# Fitting a Minibinder to a Charged Surface of a Nudix Hydrolase

A surface rich in arginine poses a chemical problem: each side chain offers both a charged tip and a hydrocarbon stem, and burying the charge costs favorable interactions with water. The site studied here, on a Nudix hydrolase domain-containing protein from Actinomycetota, mixed arginines with other polar and nonpolar residues. Structures and effects on binding were all computed, not measured in experiments.

Target sequence: MEPVPTREAYAGRVIRVEVHSRPEGDHDVVRHPGAAAVLPLTPDGDVLLVRQLRPAIGQVLMEIPAGLLDQHEEDALSCAARELLEETGYRHETIEFLGGCFTSPGFTDEYIHLFVATTGPEPEAPPEEGIEVLRKPFREMVAAARSGRVRDAKTALAVLLADARGFGA

Starting binder, 71 residues: MTKKEKAEEAAKVMKEKLEEAKAKGDKEKADKYEDVLDAFNYMIDLIDDNPNSELVDLDLASLFKEYDKLI

Folding the sequences together gives this model.
């Protein structure tokens, strides 16, 4: 199969923008290294979330911990576990694959791997500097996701998938 | 009353109705009150961080519409 003619229009810290020349016209493609995110459940039935200011939308969201797959030879599960500990100070006791998604395949190959984890009742270390950690009841998060009020797609999806599999029961 | 104060008052009303429905054994009403209570508790934590958000305002308006059906 012959490659589509491609030029790099931009290379940033995280993303690259390519332009693919096709007979129907140019296609802009955003290349992304991928990510892993984890829904962390405490033994008391709480979800651990972080407050995230998202400059692209000018809003603060409550999100599950997540990180880029940008470390040499680190798989998605290891990334999710590392980011949980680094961002929140909580270590997982169990962690398992929940699913994943392409976030906007119309213009980017960004894919987020989703995990669900159980944690201990308390953090083992302080949260990452500048990170605010929240605990919210899992049933509250399910209600918010079901009613369309969780505006972060990966968080909503992880909550709904975990609920469908009986986590937090 | 502020947006947050209105949401907190609505949450208080839903909590009271939830407890009454549980005492009567009315599971269908208890489930409805609890869902709306949970939604208010979720939204309350976003109000101060997003004081000028039209999206938060739309979510609250939708939630108050559901609330008004229950009181």

The binder met the target through its second and third helices and the intervening loop. Each candidate was built on, and compared with, the running best. Edits always refer to binder residues.

## 1. Asp35→Thr

Asp35→Thr was predicted to impair binding severely. The aspartate, in helix 2, had only grazed target Ala143, and the candidate could not be placed reliably. So faint a contact did not explain the loss.

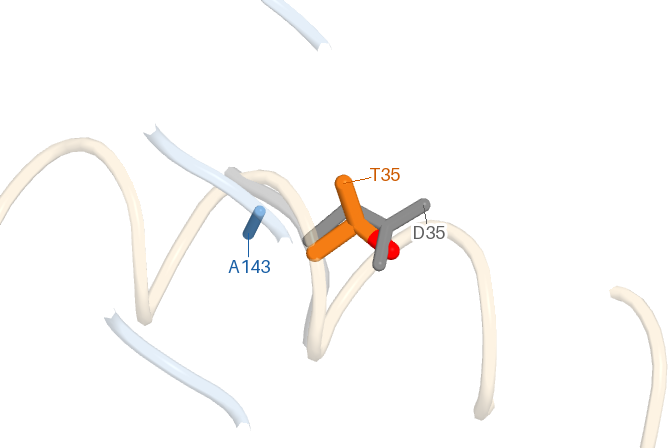
Asp35→Thr beside target Ala143, with the old side chain gray, the new one orange and target residues blue. In every panel, a dashed line is a polar contact in that particular model; the description keeps to bonds found in a majority of the models.

## 2. Asp38→Ile

The predicted effect of Asp38→Ile was negative. This helix 2 aspartate had formed a salt bridge with target Arg139 and rested against target Glu140. With isoleucine, which cannot pair charges, the binding arrangement became uncertain.

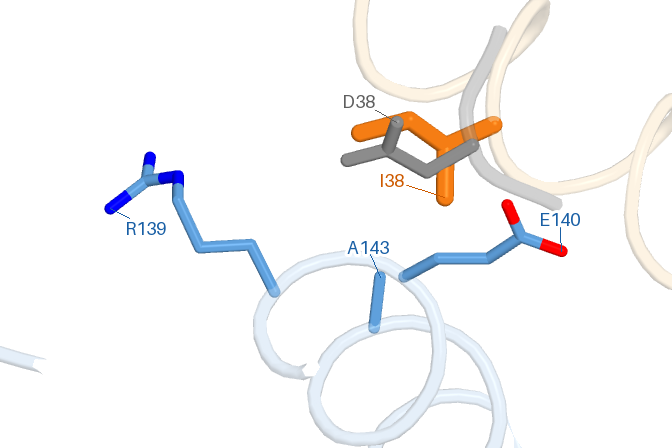
Asp38→Ile with target Arg139, Glu140 and Ala143.

## 3. Asp59→Met

Asp59→Met had a strongly negative predicted effect. From helix 3, the aspartate had bridged to target Arg151 and lain against target Arg149, with a backbone hydrogen bond to the latter. No dependable complex emerged with methionine, suggesting that this arginine-rich loop needed an acidic partner.

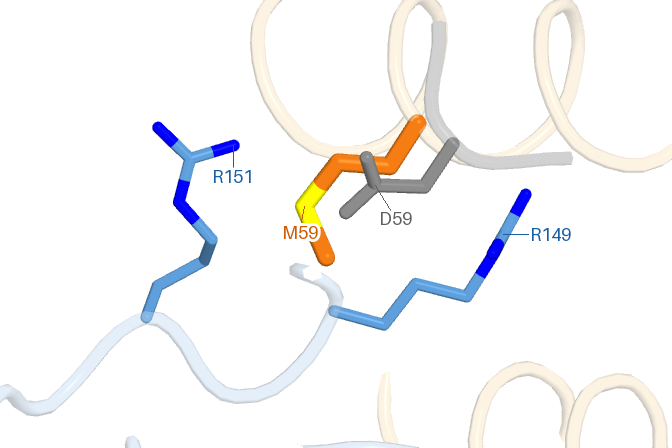
Asp59→Met with target Arg149 and Arg151.

## 4. Glu34→Ala/Tyr42→Phe

Together, Glu34→Ala/Tyr42→Phe were predicted to impair binding greatly. In helix 2, Glu34 had paired with target Arg139, while Tyr42 had nestled among target Met62, Glu140, Met141, Ala144, Arg149 and Val150. The candidate lacked a credible placement, but the lost charge and lost hydroxyl could not be weighed separately.

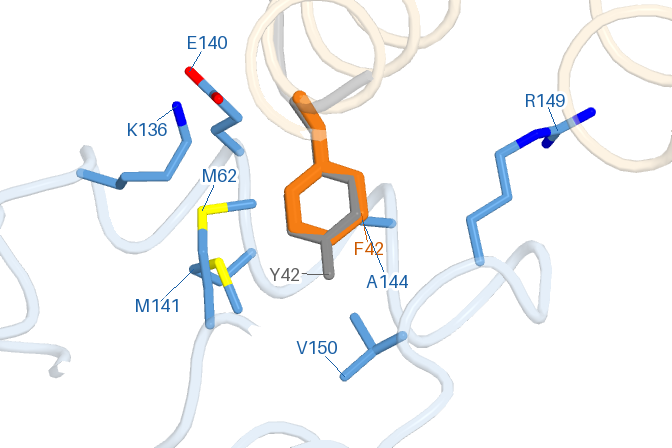
Tyr42→Phe among target residues including Met62, Glu140, Met141 and Val150.

## 5. Ala39→Leu

Ala39→Leu was predicted to improve binding. The helix 2 alanine had scarcely reached target Arg149, whereas leucine covered Ala143, Ala144 and Ser147 on the target's helix. Burying these small residues probably outweighed the lost contact between binder Leu63 and target Arg149. This candidate became the running best.

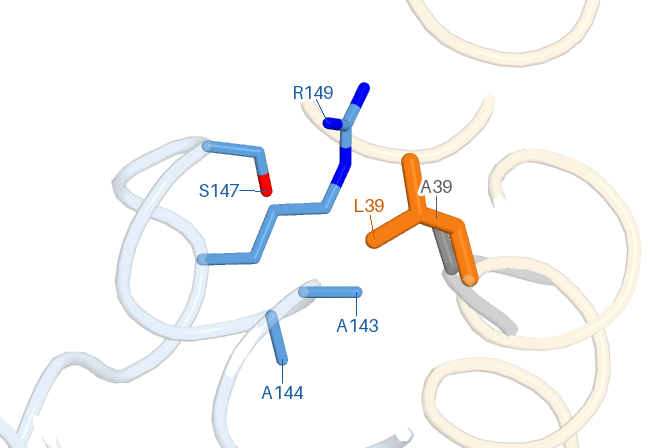
Ala39→Leu with target Ala143, Ala144, Ser147 and Arg149.

## 6. Glu34→Ala/Leu39→Tyr

For Glu34→Ala/Leu39→Tyr, the predicted effect was strongly negative. The edits removed the salt bridge to target Arg139 and put a bulky ring where leucine had fitted, and no trustworthy arrangement resulted. Glu34→Ala had now featured in two large losses, though neither isolated it.

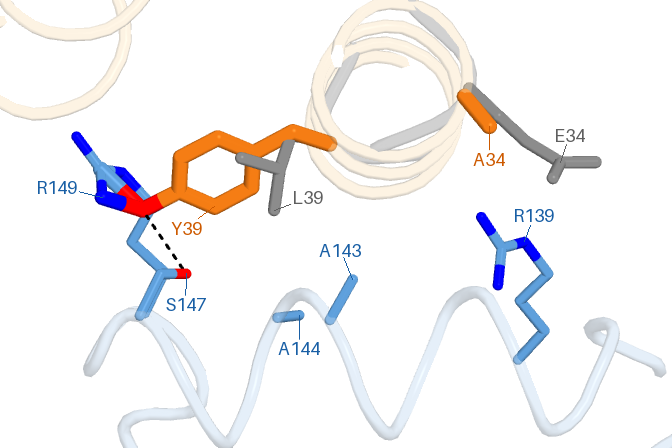
Glu34→Ala/Leu39→Tyr with target Arg139, Ala143, Ala144 and Ser147.

## 7. Asp49→Asn

Asp49→Asn was predicted to impair binding sharply. At the end of helix 2, the aspartate had paired with target Arg51 and touched target Val60. Asparagine is similar in shape but neutral, so the failure to find a convincing complex pointed to the charge.

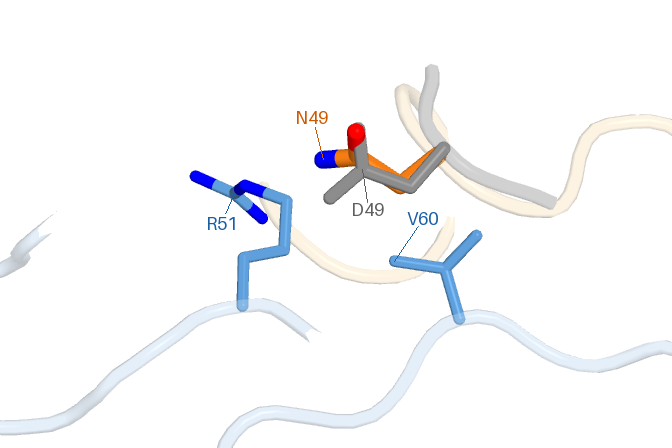
Asp49→Asn with target Arg51 and Val60.

## 8. Asp38→Leu/Leu39→Ile

The predicted effect of Asp38→Leu/Leu39→Ile was positive. Leu38 gave up the salt bridge to target Arg139 but stayed against it and target Glu140, reached target Ala143, and removed a negative charge close to Glu140. Ile39 kept target Ala143 and Ser147 while exchanging Ala144 for Arg149.

Neither edit could be credited alone. Since isoleucine at position 38 had fared poorly, shape or the neighboring residue probably mattered beyond simple removal of charge. Both edits were carried forward.

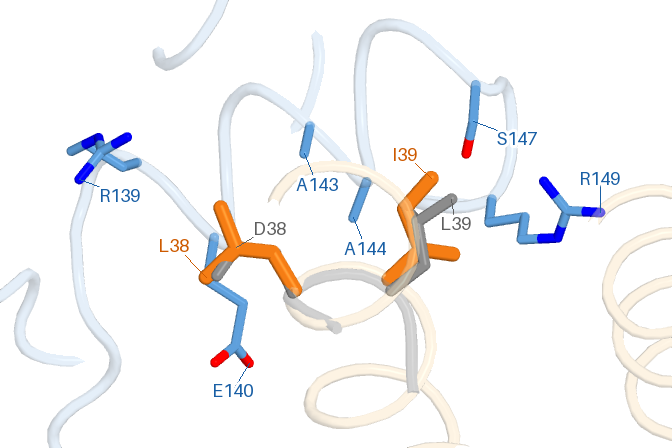
Asp38→Leu/Leu39→Ile with target Arg139, Glu140, Ala143, Ser147 and Arg149.

## 9. Met43→Asp

Met43→Asp was predicted to impair binding. Like the helix 2 methionine, aspartate lay against target Arg149, and it added a salt bridge. However, binder Ser62 and Ser53 lost their hydrogen bonds to target Arg149 and Gln59, respectively, and binder Leu46 shifted from target Met62 to Arg149. The new contacts apparently did not repay this disruption.

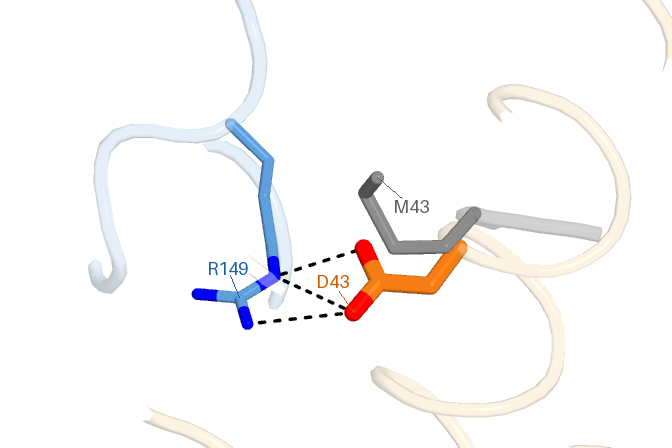
Met43→Asp beside target Arg149.

## 10. Ser62→Tyr

Ser62→Tyr had a negative predicted effect. The helix 3 serine had hydrogen-bonded to target Arg149, which tyrosine only brushed. The longer side chain presumably carried its hydroxyl out of position.

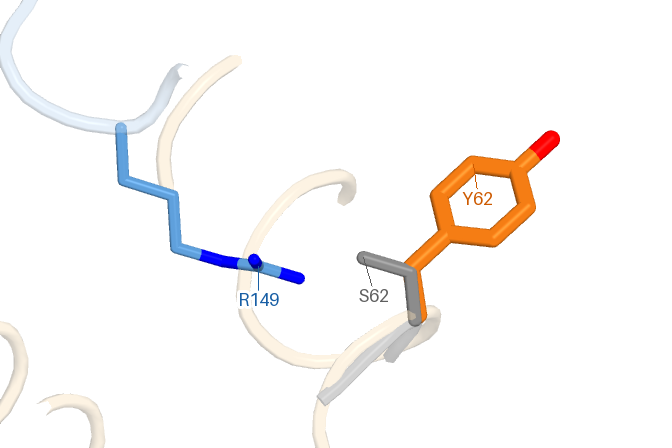
Ser62→Tyr beside target Arg149.

## 11. Asn52→Asp

Asn52→Asp left predicted binding essentially unchanged. Neither residue at this loop position engaged the target consistently, so the added charge had no evident partner. The edit was not kept.

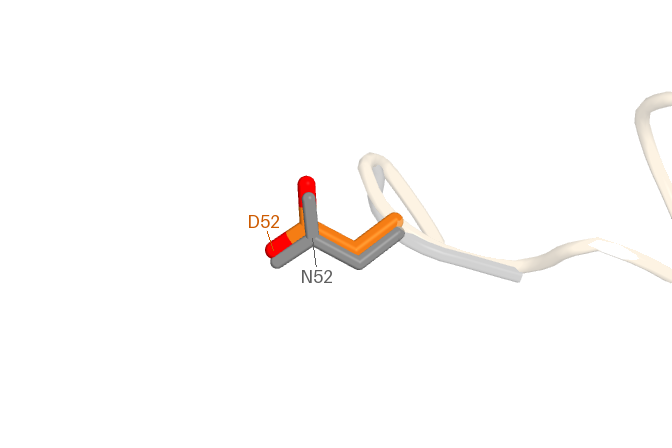
Asn52→Asp, with no target residue near enough to be drawn.

## 12. Leu58→Arg

Leu58→Arg was predicted to improve binding. Neither side chain made lasting contact from helix 3, but binder Asp45 settled against target Lys136, and binder Leu55 against target Arg151. The benefit was probably indirect, and its mechanism remained unclear. Arg58 entered the running best.

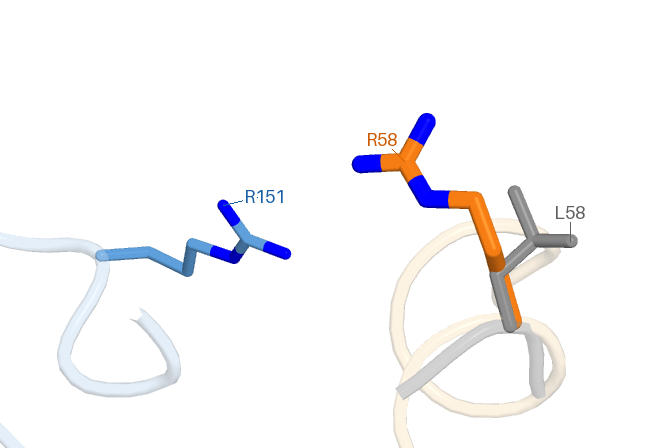
Leu58→Arg near target Arg151.

## 13. Asp35→Leu

The predicted effect of Asp35→Leu was strongly negative, even though leucine made fuller contact with target Ala143 than aspartate had. The contacts offered no explanation. As threonine had also done badly, the acid may have contributed longer-range attraction to the target's arginines.

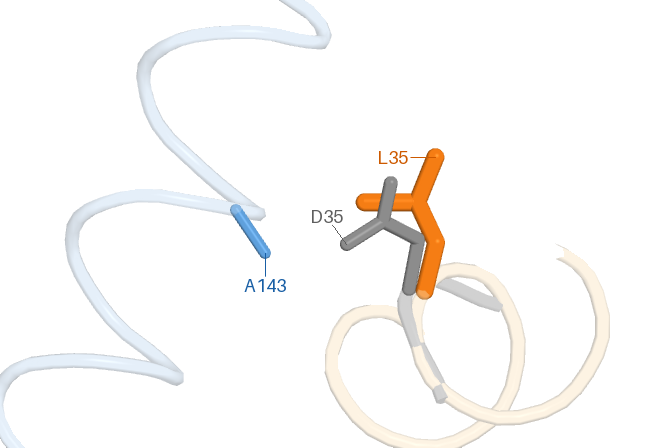
Asp35→Leu beside target Ala143.

## 14. Asn41→Leu/Leu55→His

Asn41→Leu/Leu55→His was predicted to impair binding. Position 41, in helix 2, remained on the fringe of target Lys136 and Glu140. In helix 3, histidine lost leucine's contact with target Arg151, and binder Tyr42 also parted from target Arg149. Either edit could have been responsible.

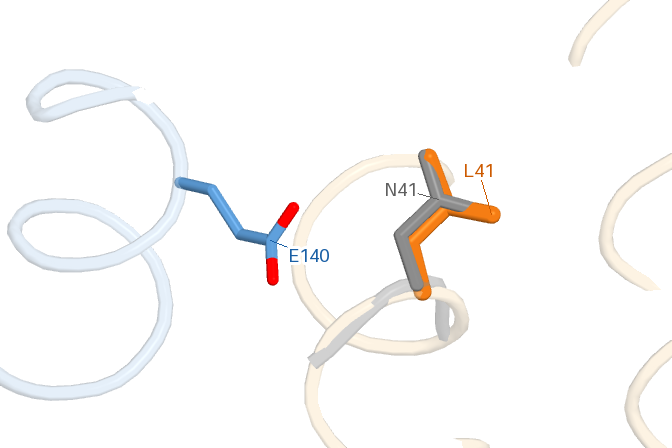
Asn41→Leu beside target Glu140.

## 15. Leu55→Phe

The predicted effect of Leu55→Phe was neutral, and leucine was retained. Phenylalanine left target Arg151 and only skimmed target Gln59, suggesting that leucine's contact with the arginine was dispensable.

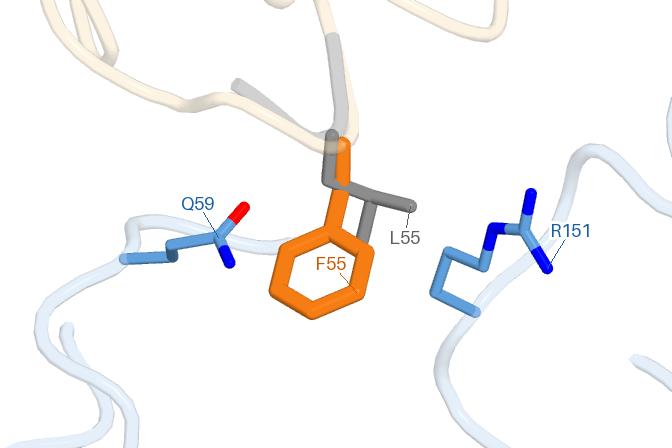
Leu55→Phe with target Gln59 and Arg151.

## 16. Asn50→Ser

Asn50→Ser was predicted to impair binding. The loop asparagine had hydrogen-bonded to the backbone of target Val60, a reach probably too long for serine. Binder Asp45 also lost its backbone hydrogen bond to target Arg51, and binder Leu55 its contact with target Arg151.

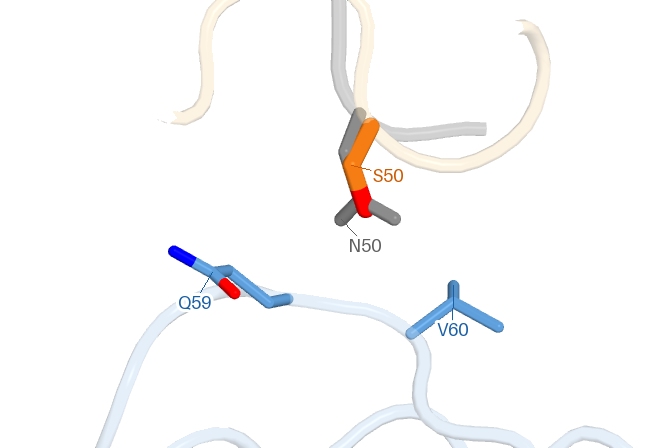
Asn50→Ser with target Gln59 and Val60.

## 17. Tyr42→Met/Leu55→Val

Tyr42→Met/Leu55→Val had a large negative predicted effect. Met42 kept the backbone hydrogen bond to target Glu140 but no longer reached target Lys136, Met141 or Val150, and binder Asp45 slipped off Lys136. Val55 still touched target Arg151. Loss of the broad aromatic ring was thus the likelier cause, although it was not tested alone.

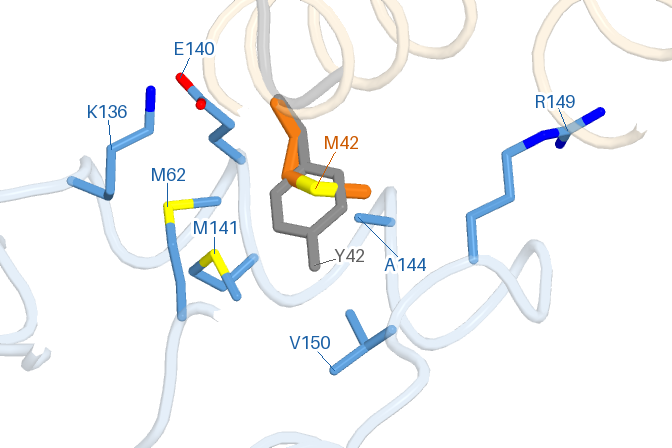
Tyr42→Met among target residues including Lys136, Glu140, Met141 and Val150.

## 18. Val56→His

Val56→His made little difference to predicted binding and was not adopted. The helix 3 valine had hardly met target Gln59, while histidine hydrogen-bonded to target Arg151. This gain may have been offset by losses elsewhere, including hydrogen bonds from binder Asp45 to target Arg51 and from binder Ser53 to target Gln59.

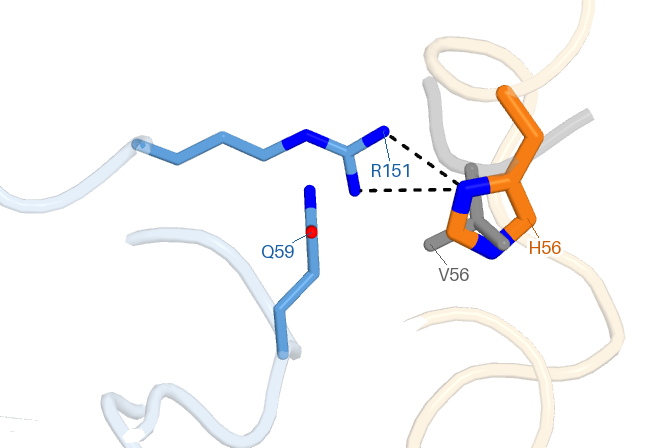
Val56→His with target Gln59 and Arg151.

## 19. Arg58→Asp/Ser62→Tyr

The predicted effect of Arg58→Asp/Ser62→Tyr was negative. Position 58 still had no steady partner, and tyrosine again forfeited the hydrogen bond to target Arg149. Binder Asp45 and Leu63 lost close contact with target Lys136 and Arg149, respectively. Because Ser62→Tyr was unfavorable alone, the role of Asp58 remained unresolved.

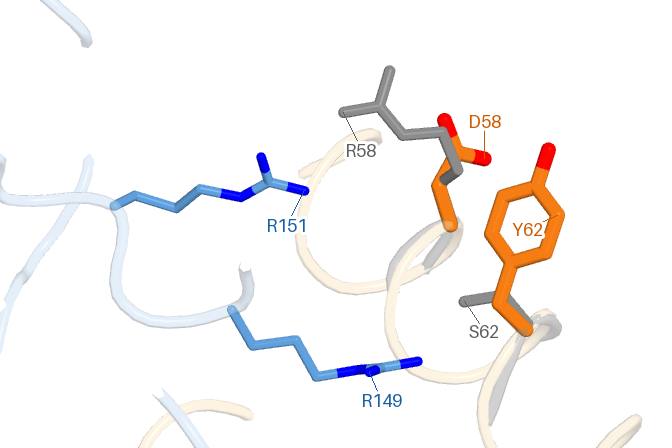
Arg58→Asp/Ser62→Tyr with target Arg149 and Arg151.

## What the target wants from a binder

The best design overall was candidate 12, carrying Asp38→Leu/Ala39→Ile/Leu58→Arg relative to the start. Its interface was modelled with confidence, and its predicted binding was greatly improved.

Final binder sequence: MTKKEKAEEAAKVMKEKLEEAKAKGDKEKADKYEDVLLIFNYMIDLIDDNPNSELVDRDLASLFKEYDKLI

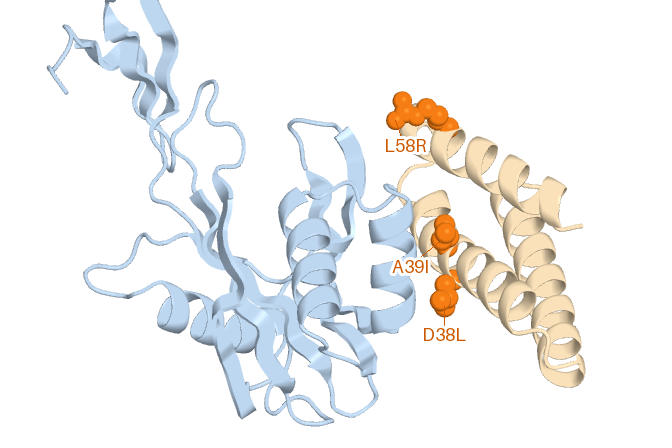
The final complex, with the target pale blue, the binder pale orange and side chains differing from the start as orange spheres.

The predictions favored a nonpolar core on helix 2. Binder Tyr42 made the broadest contact, while Leu38 and Ile39 covered the target helix around Ala143. Binder Met43 and Leu46 lay against target Arg149 and Met62, respectively.

Around this core, they favored acids facing the target's basic residues: binder Asp49 with Arg51, Asp59 with Arg151 and, less certainly, Glu34 with Arg139. Binder Asp45 paired with target Lys136 but was never varied. Binder Asn50 and Ser62 supplied hydrogen bonds that their replacements could not. Asp35 and Arg58 were also preferred, despite little direct contact, whereas positions 52, 55 and 56 tolerated some change.

The predictions argued against neutralizing Asp35, Asp49 or Asp59, shortening Asn50, placing tyrosine at position 62 or an acid at 43, and, more tentatively, replacing Tyr42. An added salt bridge or hydrogen bond brought no predicted gain when existing contacts were lost along with it.